Scientist: The target is the SpoOB alpha-helical domain-containing protein from Paenisporosarcina.

Target sequence: MTEKTFSINEALRFARHDFLNQLQLIKMNIDLARLEDAKAAIDHYSTEAKAFYELSKMDLPRTTEWLQTANWRFPGFQVSISSNIESDCNLLLDEQVQDVLEQTTKLLHEQLNPYTEQLLHIHIVCNPTTFKLTFDANGEWEPIQQELSKESQVSLTHECKTTKNWRFHIEESKEG

Starting binder: SLKKLFAFPYVFFMLLKKLYRRIEEVQKSDADPDVTEEQREENRKNLVKFAERLMVQMEEKYIELASQ

Backbone model:
Amino acid sequence: MTEKTFSINEALRFARHDFLNQLQLIKMNIDLARLEDAKAAIDHYSTEAKAFYELSKMDLPRTTEWLQTANWRFPGFQVSISSNIESDCNLLLDEQVQDVLEQTTKLLHEQLNPYTEQLLHIHIVCNPTTFKLTFDANGEWEPIQQELSKESQVSLTHECKTTKNWRFHIEESKEG
Amino acid sequence: SLKKLFAFPYVFFMLLKKLYRRIEEVQKSDADPDVTEEQREENRKNLVKFAERLMVQMEEKYIELASQ
């Protein structure tokens, strides 16, 4: 197993590549006179870009960096993010949320069927009273039997864990 | 710094919104029954050039951020 770390400049280079490729696709649709398809692509890509920009509202720096780089650190996944962030989140959760994301995604990535594309969607809700992150992976992998490290500040609620779907959410622990 | 990682998708979002608006402006202009097919084709080519200018702006922003 090989861990990858990204410098900020490496992350910018990957983002540059992705953004320019997306503009090229939009340009192709314009050149073919498919203006409604061009607008639909713009809507899709701008929603994704907005989700990444809005992560700045969380004030969870480790979790934010993980989310912004996951697509490039885990190339076996197509990673997408959505959010409803209305306030700063509880900074005390930052390390443990990032740890859960890293552990779960790394286990899935090690077990992926390399001939299929895997989807990982992460949805974040954050307001003055609530933090909830939903992890929803869909694909195909070998059974995952490893236990996650226990975290004291967050609780996990599993909704599904099969060889084709792993869905859970992370919330602030009520008993802490 | 994380500011660079937020600034880049923000600029991209803003440029995509500009392109969307420009496409809608062309669609409204082309809906005028007095607009010829030659004019519609020229408008489309100008949209392509506009998209190309946005790609240049993205490259310039990358260079700026990478040099900080």
């Amino acid at each position: 197993m090989t861990e990858k770390t990204f410098s900020i400049n490496e992350a910018l280079r990957f983002a540059r590549h992705d953004f320019l490729n997306q503009l090229q696709l939009i340009k192709m649709n314009i050149d073919l006179a498919r203006l409604e398809d061009a607008k639909a692509a713009i809507d899709h890509y701008s929603t994704e870009a907005k989700a990444f920009y809005e992560l700045s509202k969380m004030d969870l720096p480790r979790t934010t960096e993980w989310l912004q780089t996951a697509n490039w650190r885990f190339p076996g996944f197509q990673v997408s993010i959505s959010s409803n962030i209305e306030s700063d989140c509880n900074l005390l959760l930052d390390e443990q949320v990032q740890d859960v994301l890293e552990q779960t995604t790394k286990l899935l990535h090690e077990q992926l069927n390399p001939y299929t594309e895997q989807l990982l969607h992460i949805h974040i809700v954050c307001n003055p009273t609530t933090f909830k992150l939903t992890f929803d992976a869909n694909g195909e992998w070998e059974p995952i039997q490893q236990e996650l490290s226990k975290e004291s500040q967050v609780s996990l609620t599993h909704e599904c864990k099969t060889t084709k779907n792993w869905r859970f959410h992370i919330e602030e622990s009520k008993e802490g | 710094s994380l500011k660079k990682l937020f600034a880049f998708p923000y600029v991209f979002f803003m440029l995509l919104k500009k392109l969307y608006r420009r496409i809608e402006e062309v669609q409204k202009s082309d809906a005028d029954p007095d607009v010829t097919e030659e004019q519609r084709e020229e408008n489309r080519k100008n949209l392509v050039k506009f998209a190309e200018r946005l790609m240049v702006q993205m490259e310039e922003k990358y260079i700026e951020l990478a040099s900080q």

Colleague: All the structures and binding effects we discuss are computed predictions rather than laboratory measurements.

Scientist: Does Q27→M, in the binder's first helix, raise, lower or preserve binding?

Colleague: It preserves predicted binding, so the starting design remains the incumbent. Glutamine hydrogen-bonds to the target's E36 and K39 and rests against L35. Methionine gives up those bonds but lies against L35 and E36, which may compensate.

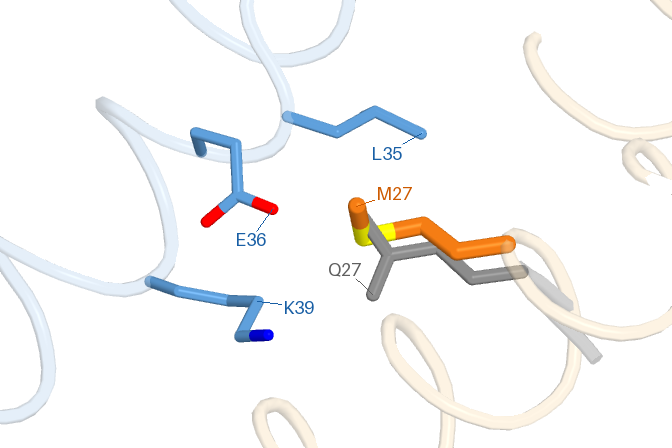
Q27→M beside target L35, E36 and K39, with the old side chain gray, the new one orange and target residues blue. Only one of the repeated predictions is pictured each time, with dashes for its possible hydrogen bonds; the description keeps to bonds found in a majority of the models.

Scientist: Does a design with R44→A, E52→K and E59→A, all in the second helix, outperform the incumbent?

Colleague: No, its predicted performance is on par. Salt bridges to the target's D31, K27 and R16, respectively, disappear. Neither alanine keeps a steady contact, while the new lysine still touches target K27. The bridges seem dispensable, perhaps because water competes for these charges.

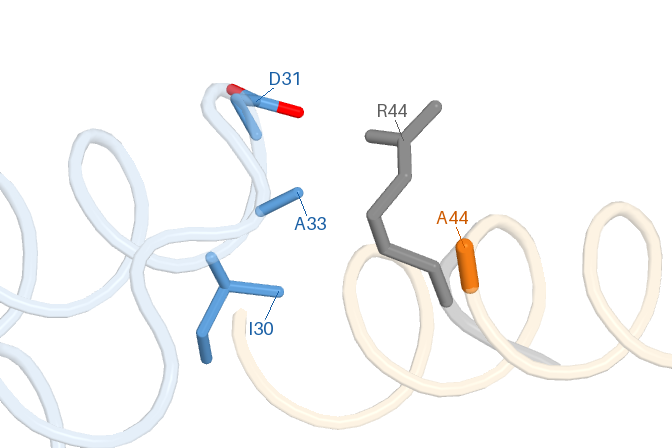
R44→A with target I30, D31 and A33.

Scientist: Would F8→Y compromise the binder's hold?

Colleague: Unlikely; the modelled hold stays the same. Either ring, projecting from the first helix, sits against the target's L12, A15, R16 and F19. The added hydroxyl finds no new partner.

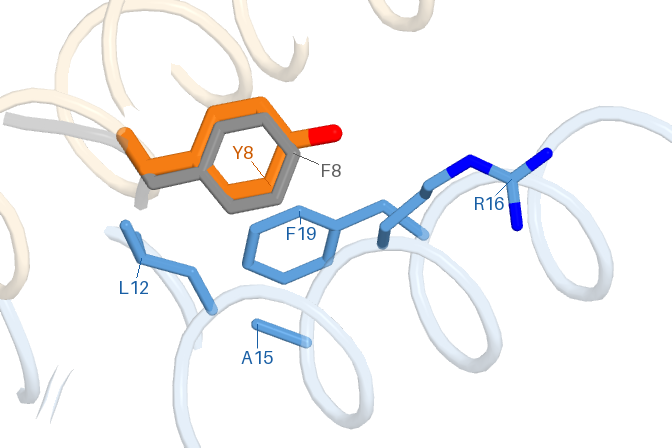
F8→Y among target L12, A15, R16 and F19.

Scientist: Is F6→Y with F8→L and F13→L a downgrade?

Colleague: No, it is predicted to be a lateral move. Binder Y6 trades target L55 for Y53, keeping S56, T64 and Q68. Leucine at 8 meets the same residues as the ring did, and leucine at 13 adds target A49 to S46 and K50. Nonpolar bulk may suffice at those two positions.

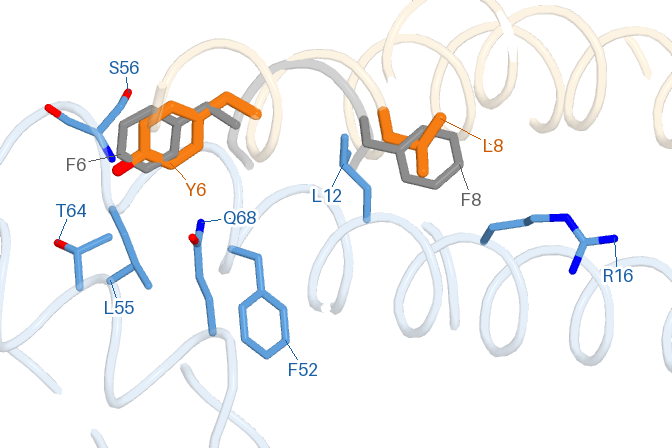
F6→Y and F8→L with target L12, R16, F52, L55, S56, T64 and Q68.

Scientist: Does F12→Y favour binding or disfavour it?

Colleague: Neither, the prediction suggests. The ring stays against the target's F19, Q22 and L23, and gains hydrogen bonds to Q22 and the backbone of F19. Burying a hydroxyl costs it its bonds to water, which could cancel the benefit.

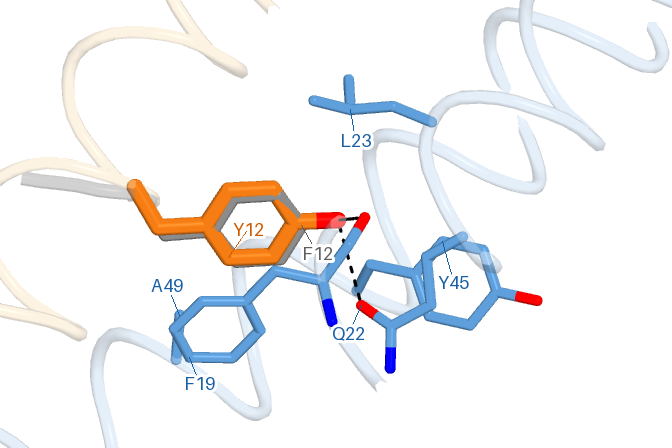
F12→Y near target F19, Q22, L23, Y45 and A49.

Scientist: Does E59→Q alone strengthen, weaken or preserve binding?

Colleague: It preserves it in the model. Glutamate's salt bridge to target R16 goes, and the neutral glutamine only grazes R16 and L20. As with alanine here, the charge seems unnecessary.

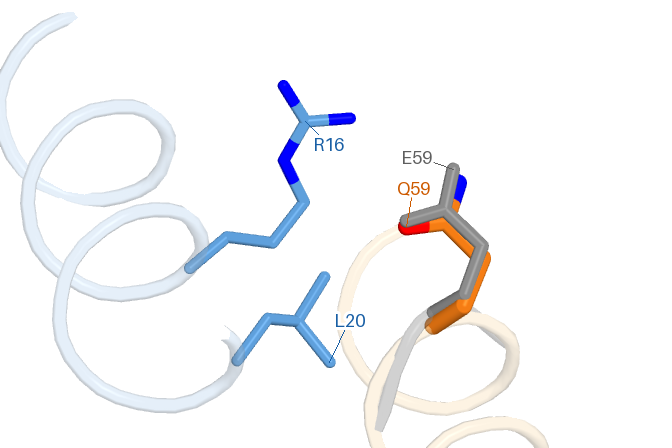
E59→Q beside target R16 and L20.

Scientist: Is it correct that F13→M beats the incumbent?

Colleague: No, they are predicted to be level. Phenylalanine touches the target's S46 and K50, whereas methionine keeps only K50, and binder P9 loses touch with target F52. This spot apparently accepts various hydrophobic shapes.

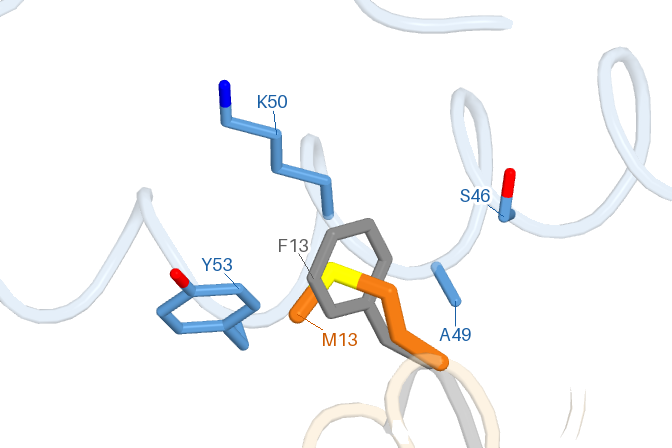
F13→M with target S46, A49, K50 and Y53.

Scientist: Would F8→Y, Y10→H and I23→T together loosen the hold?

Colleague: Probably not; the computed hold is about the same. Binder Y8 keeps the old ring's contacts, and histidine takes over against target Y53. The smaller, more polar threonine retains target L35 and K39 but no longer reaches I30, a loss this combination tolerates.

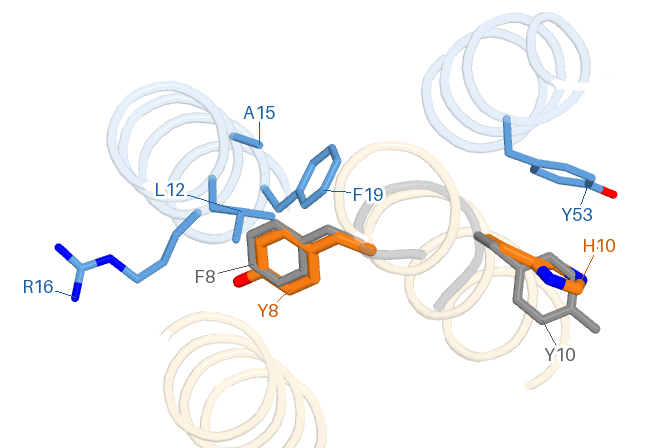
F8→Y and Y10→H with target L12, A15, R16, F19 and Y53.

Scientist: Should we consider Y10→G a downgrade?

Colleague: No, the prediction makes it a sideways step. Without a side chain, position 10 scarcely brushes target Y53. Nearby, binder L5 picks up target Q68 while binder K4 leaves target I8. The ring seems to contribute little, although glycine generally makes helices less stable.

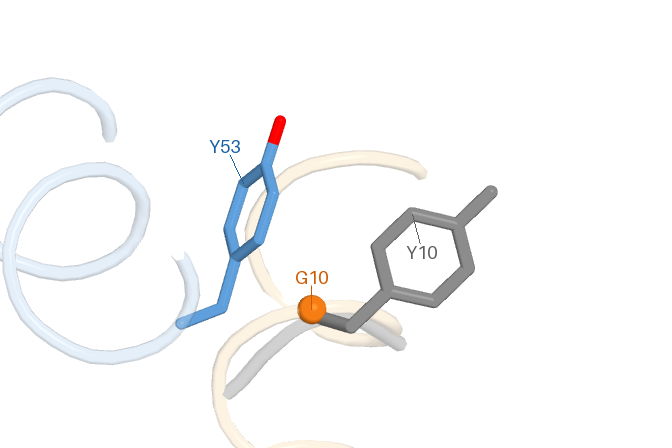
Y10→G beside target Y53.

Scientist: Do F8→Y, R44→K and E59→Q together help or hinder binding?

Colleague: Neither, according to the model. Binder Y8 sits as before. Lysine preserves arginine's contacts with target I30 and A33 and its hydrogen bond to the D31 backbone, but not the salt bridge. Binder Q59 touches target L20 instead of R16. Again, neither charge pair looks essential.

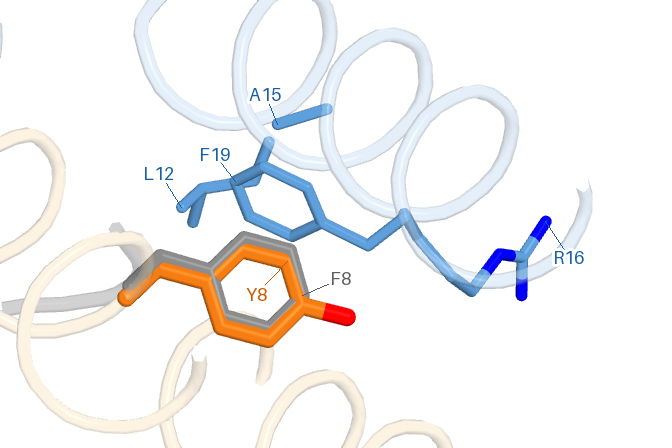
F8→Y against target L12, A15, R16 and F19.

Scientist: Does Q27→H move binding up, down or not at all?

Colleague: Predicted binding holds steady. Histidine loses glutamine's contact with target L35 and its hydrogen bonds to E36 and K39, barely reaching either. That suggests this end of the helix carries little load.

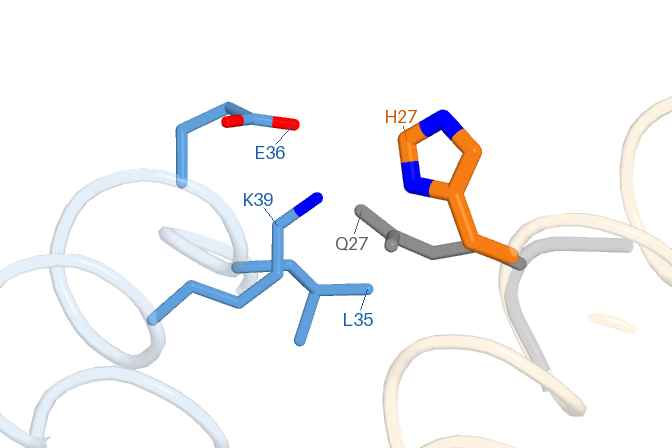
Q27→H near target L35, E36 and K39.

Scientist: Does the P9→Q design outperform the incumbent?

Colleague: Yes, it is predicted to bind better and becomes the new incumbent. Proline lies against the target's F19 and F52. Glutamine keeps F52, leaves F19 and hydrogen-bonds to target Q68. Neighbouring binder residues adjust: L2 gains target T64, L5 trades I8 for Q68, and F6 trades Q68 for Y53. Further along, binder L16 loses target I42.

The new bond may explain the gain. So may removing proline, which cannot donate a backbone hydrogen bond and tends to bend a helix. This mutation does both at once.

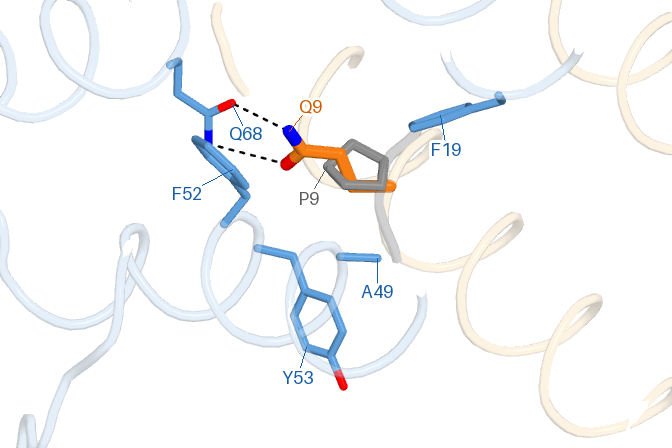
P9→Q among target F19, A49, F52, Y53 and Q68.

Scientist: With Q9 in place, would A7→E, F8→Y and M55→F compromise the hold?

Colleague: Unlikely; the expected hold is unchanged. Position 7 has no steady target contact either way, and binder Y8 keeps the usual partners. Phenylalanine at 55, in the second helix, covers target L20, L23 and Q24 as methionine does and also reaches K27. The wider coverage brings no evident advantage here.

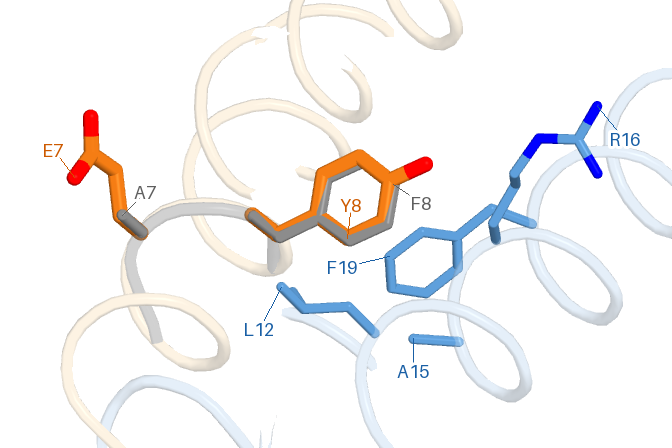
F8→Y and A7→E with target L12, A15, R16 and F19.

Scientist: Is Q27→E a step down from the incumbent?

Colleague: No, it comes out about even in the prediction. Glutamate replaces glutamine's hydrogen bonds with a salt bridge to target K39, but sits near the like charge of target E36. Binder E24 also loses its own bridge to K39, so gains and losses plausibly cancel.

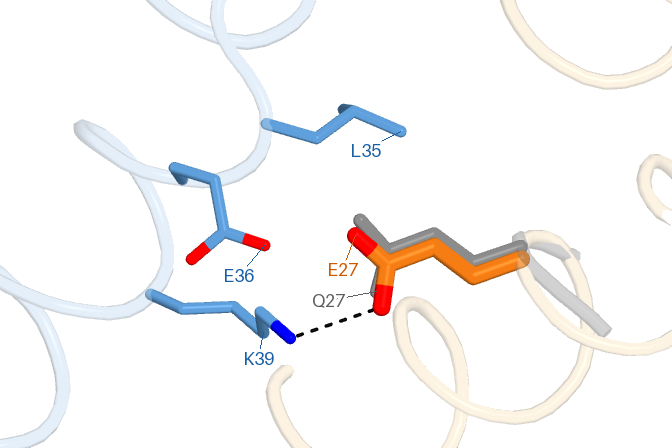
Q27→E beside target L35, E36 and K39.

Scientist: Do K4→P, F8→Y and Y20→K together favour or disfavour binding?

Colleague: They favour predicted binding, and this design becomes the incumbent. Proline keeps lysine's contacts with target I8 and L12, and this close to the start of a helix it is usually easier to accommodate. Binder Y8 keeps the same partners. Lysine at 20 lies along target K39, I42 and D43 as tyrosine does, adding a salt bridge to D43. Binder Q9 and L16 regain target F19 and I42, respectively, while binder E24 loses its bridge to K39.

F8→Y alone was neutral in the starting design, which points toward the other mutations, but neither is isolated, so the credit belongs to the set.

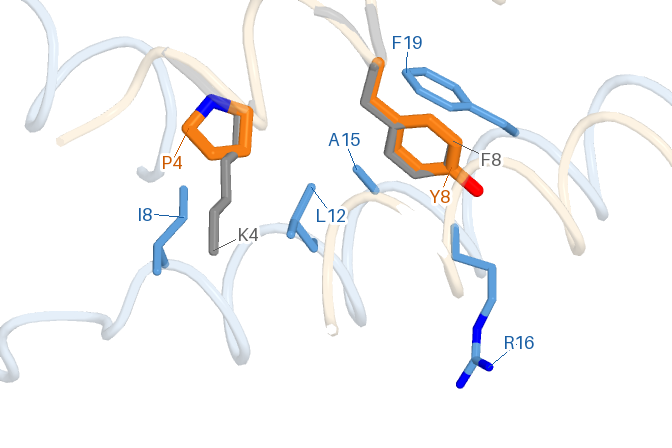
F8→Y and K4→P with target I8, L12, A15, R16 and F19.

Scientist: Do P4→V, L19→M and Y62→F raise, lower or preserve binding?

Colleague: They lower predicted binding, so the incumbent stays. Valine keeps target L12 but loses I8, and binder L2 slips off target T64. Methionine adds target I30 to leucine's contact with I42. Phenylalanine, in the second helix, retains tyrosine's contacts with target L12, R13 and R16. The binder's N-terminal end may be less well seated, but it gains other contacts, so the cause is unclear and no single mutation can be blamed.

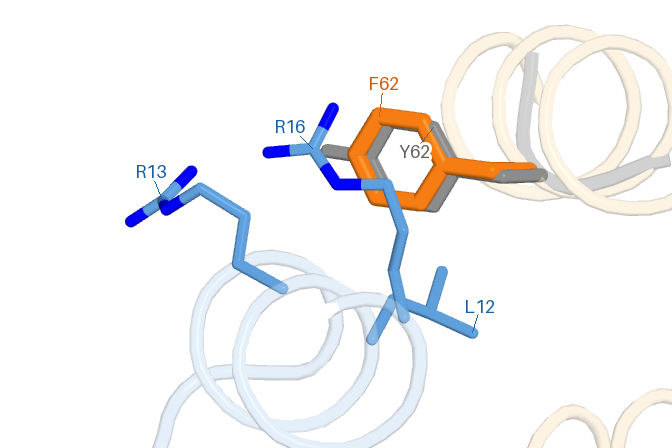
Y62→F with target L12, R13 and R16.

Scientist: Which design is best overall?

Colleague: The one carrying K4→P, F8→Y, P9→Q and Y20→K. It is predicted to bind far better than the start, with a confidently modelled interface.

Final binder: SLKPLFAYQYVFFMLLKKLKRRIEEVQKSDADPDVTEEQREENRKNLVKFAERLMVQMEEKYIELASQ

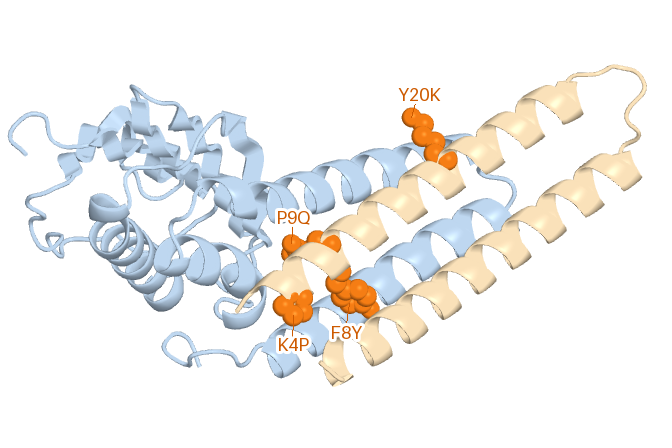
The final complex, with the target pale blue, the binder pale orange and side chains that differ from the start as orange spheres.

Scientist: What does this target want from a binder?

Colleague: The predictions favor two helices laying largely hydrophobic side chains along the target's helices. Binder Y8, Y62 and L65 gather around target L12. Binder F12, M55 and M58 cover the F19 and L23 patch, L16 and L19 meet I42, and I23, L47 and V48 meet I30. Binder F6 lies against target Y53, L55 and T64. Several of these positions are never varied, so their importance is inferred from contacts.

The best-supported preference is glutamine over proline at binder position 9, within reach of target Q68. Proline at 4, tyrosine at 8 and lysine at 20, facing target D43, are favored as a group. Positions 6 and 12 accept either phenylalanine or tyrosine, 8 and 13 tolerate leucine within a combination, and 10, 27, 44, 52 and 59 seem permissive.

The predictions argue against proline at 9 and against combining V4, M19 and F62. They also caution against judging a mutation by its contacts alone, since an extra hydrogen bond or salt bridge can leave modelled binding unchanged.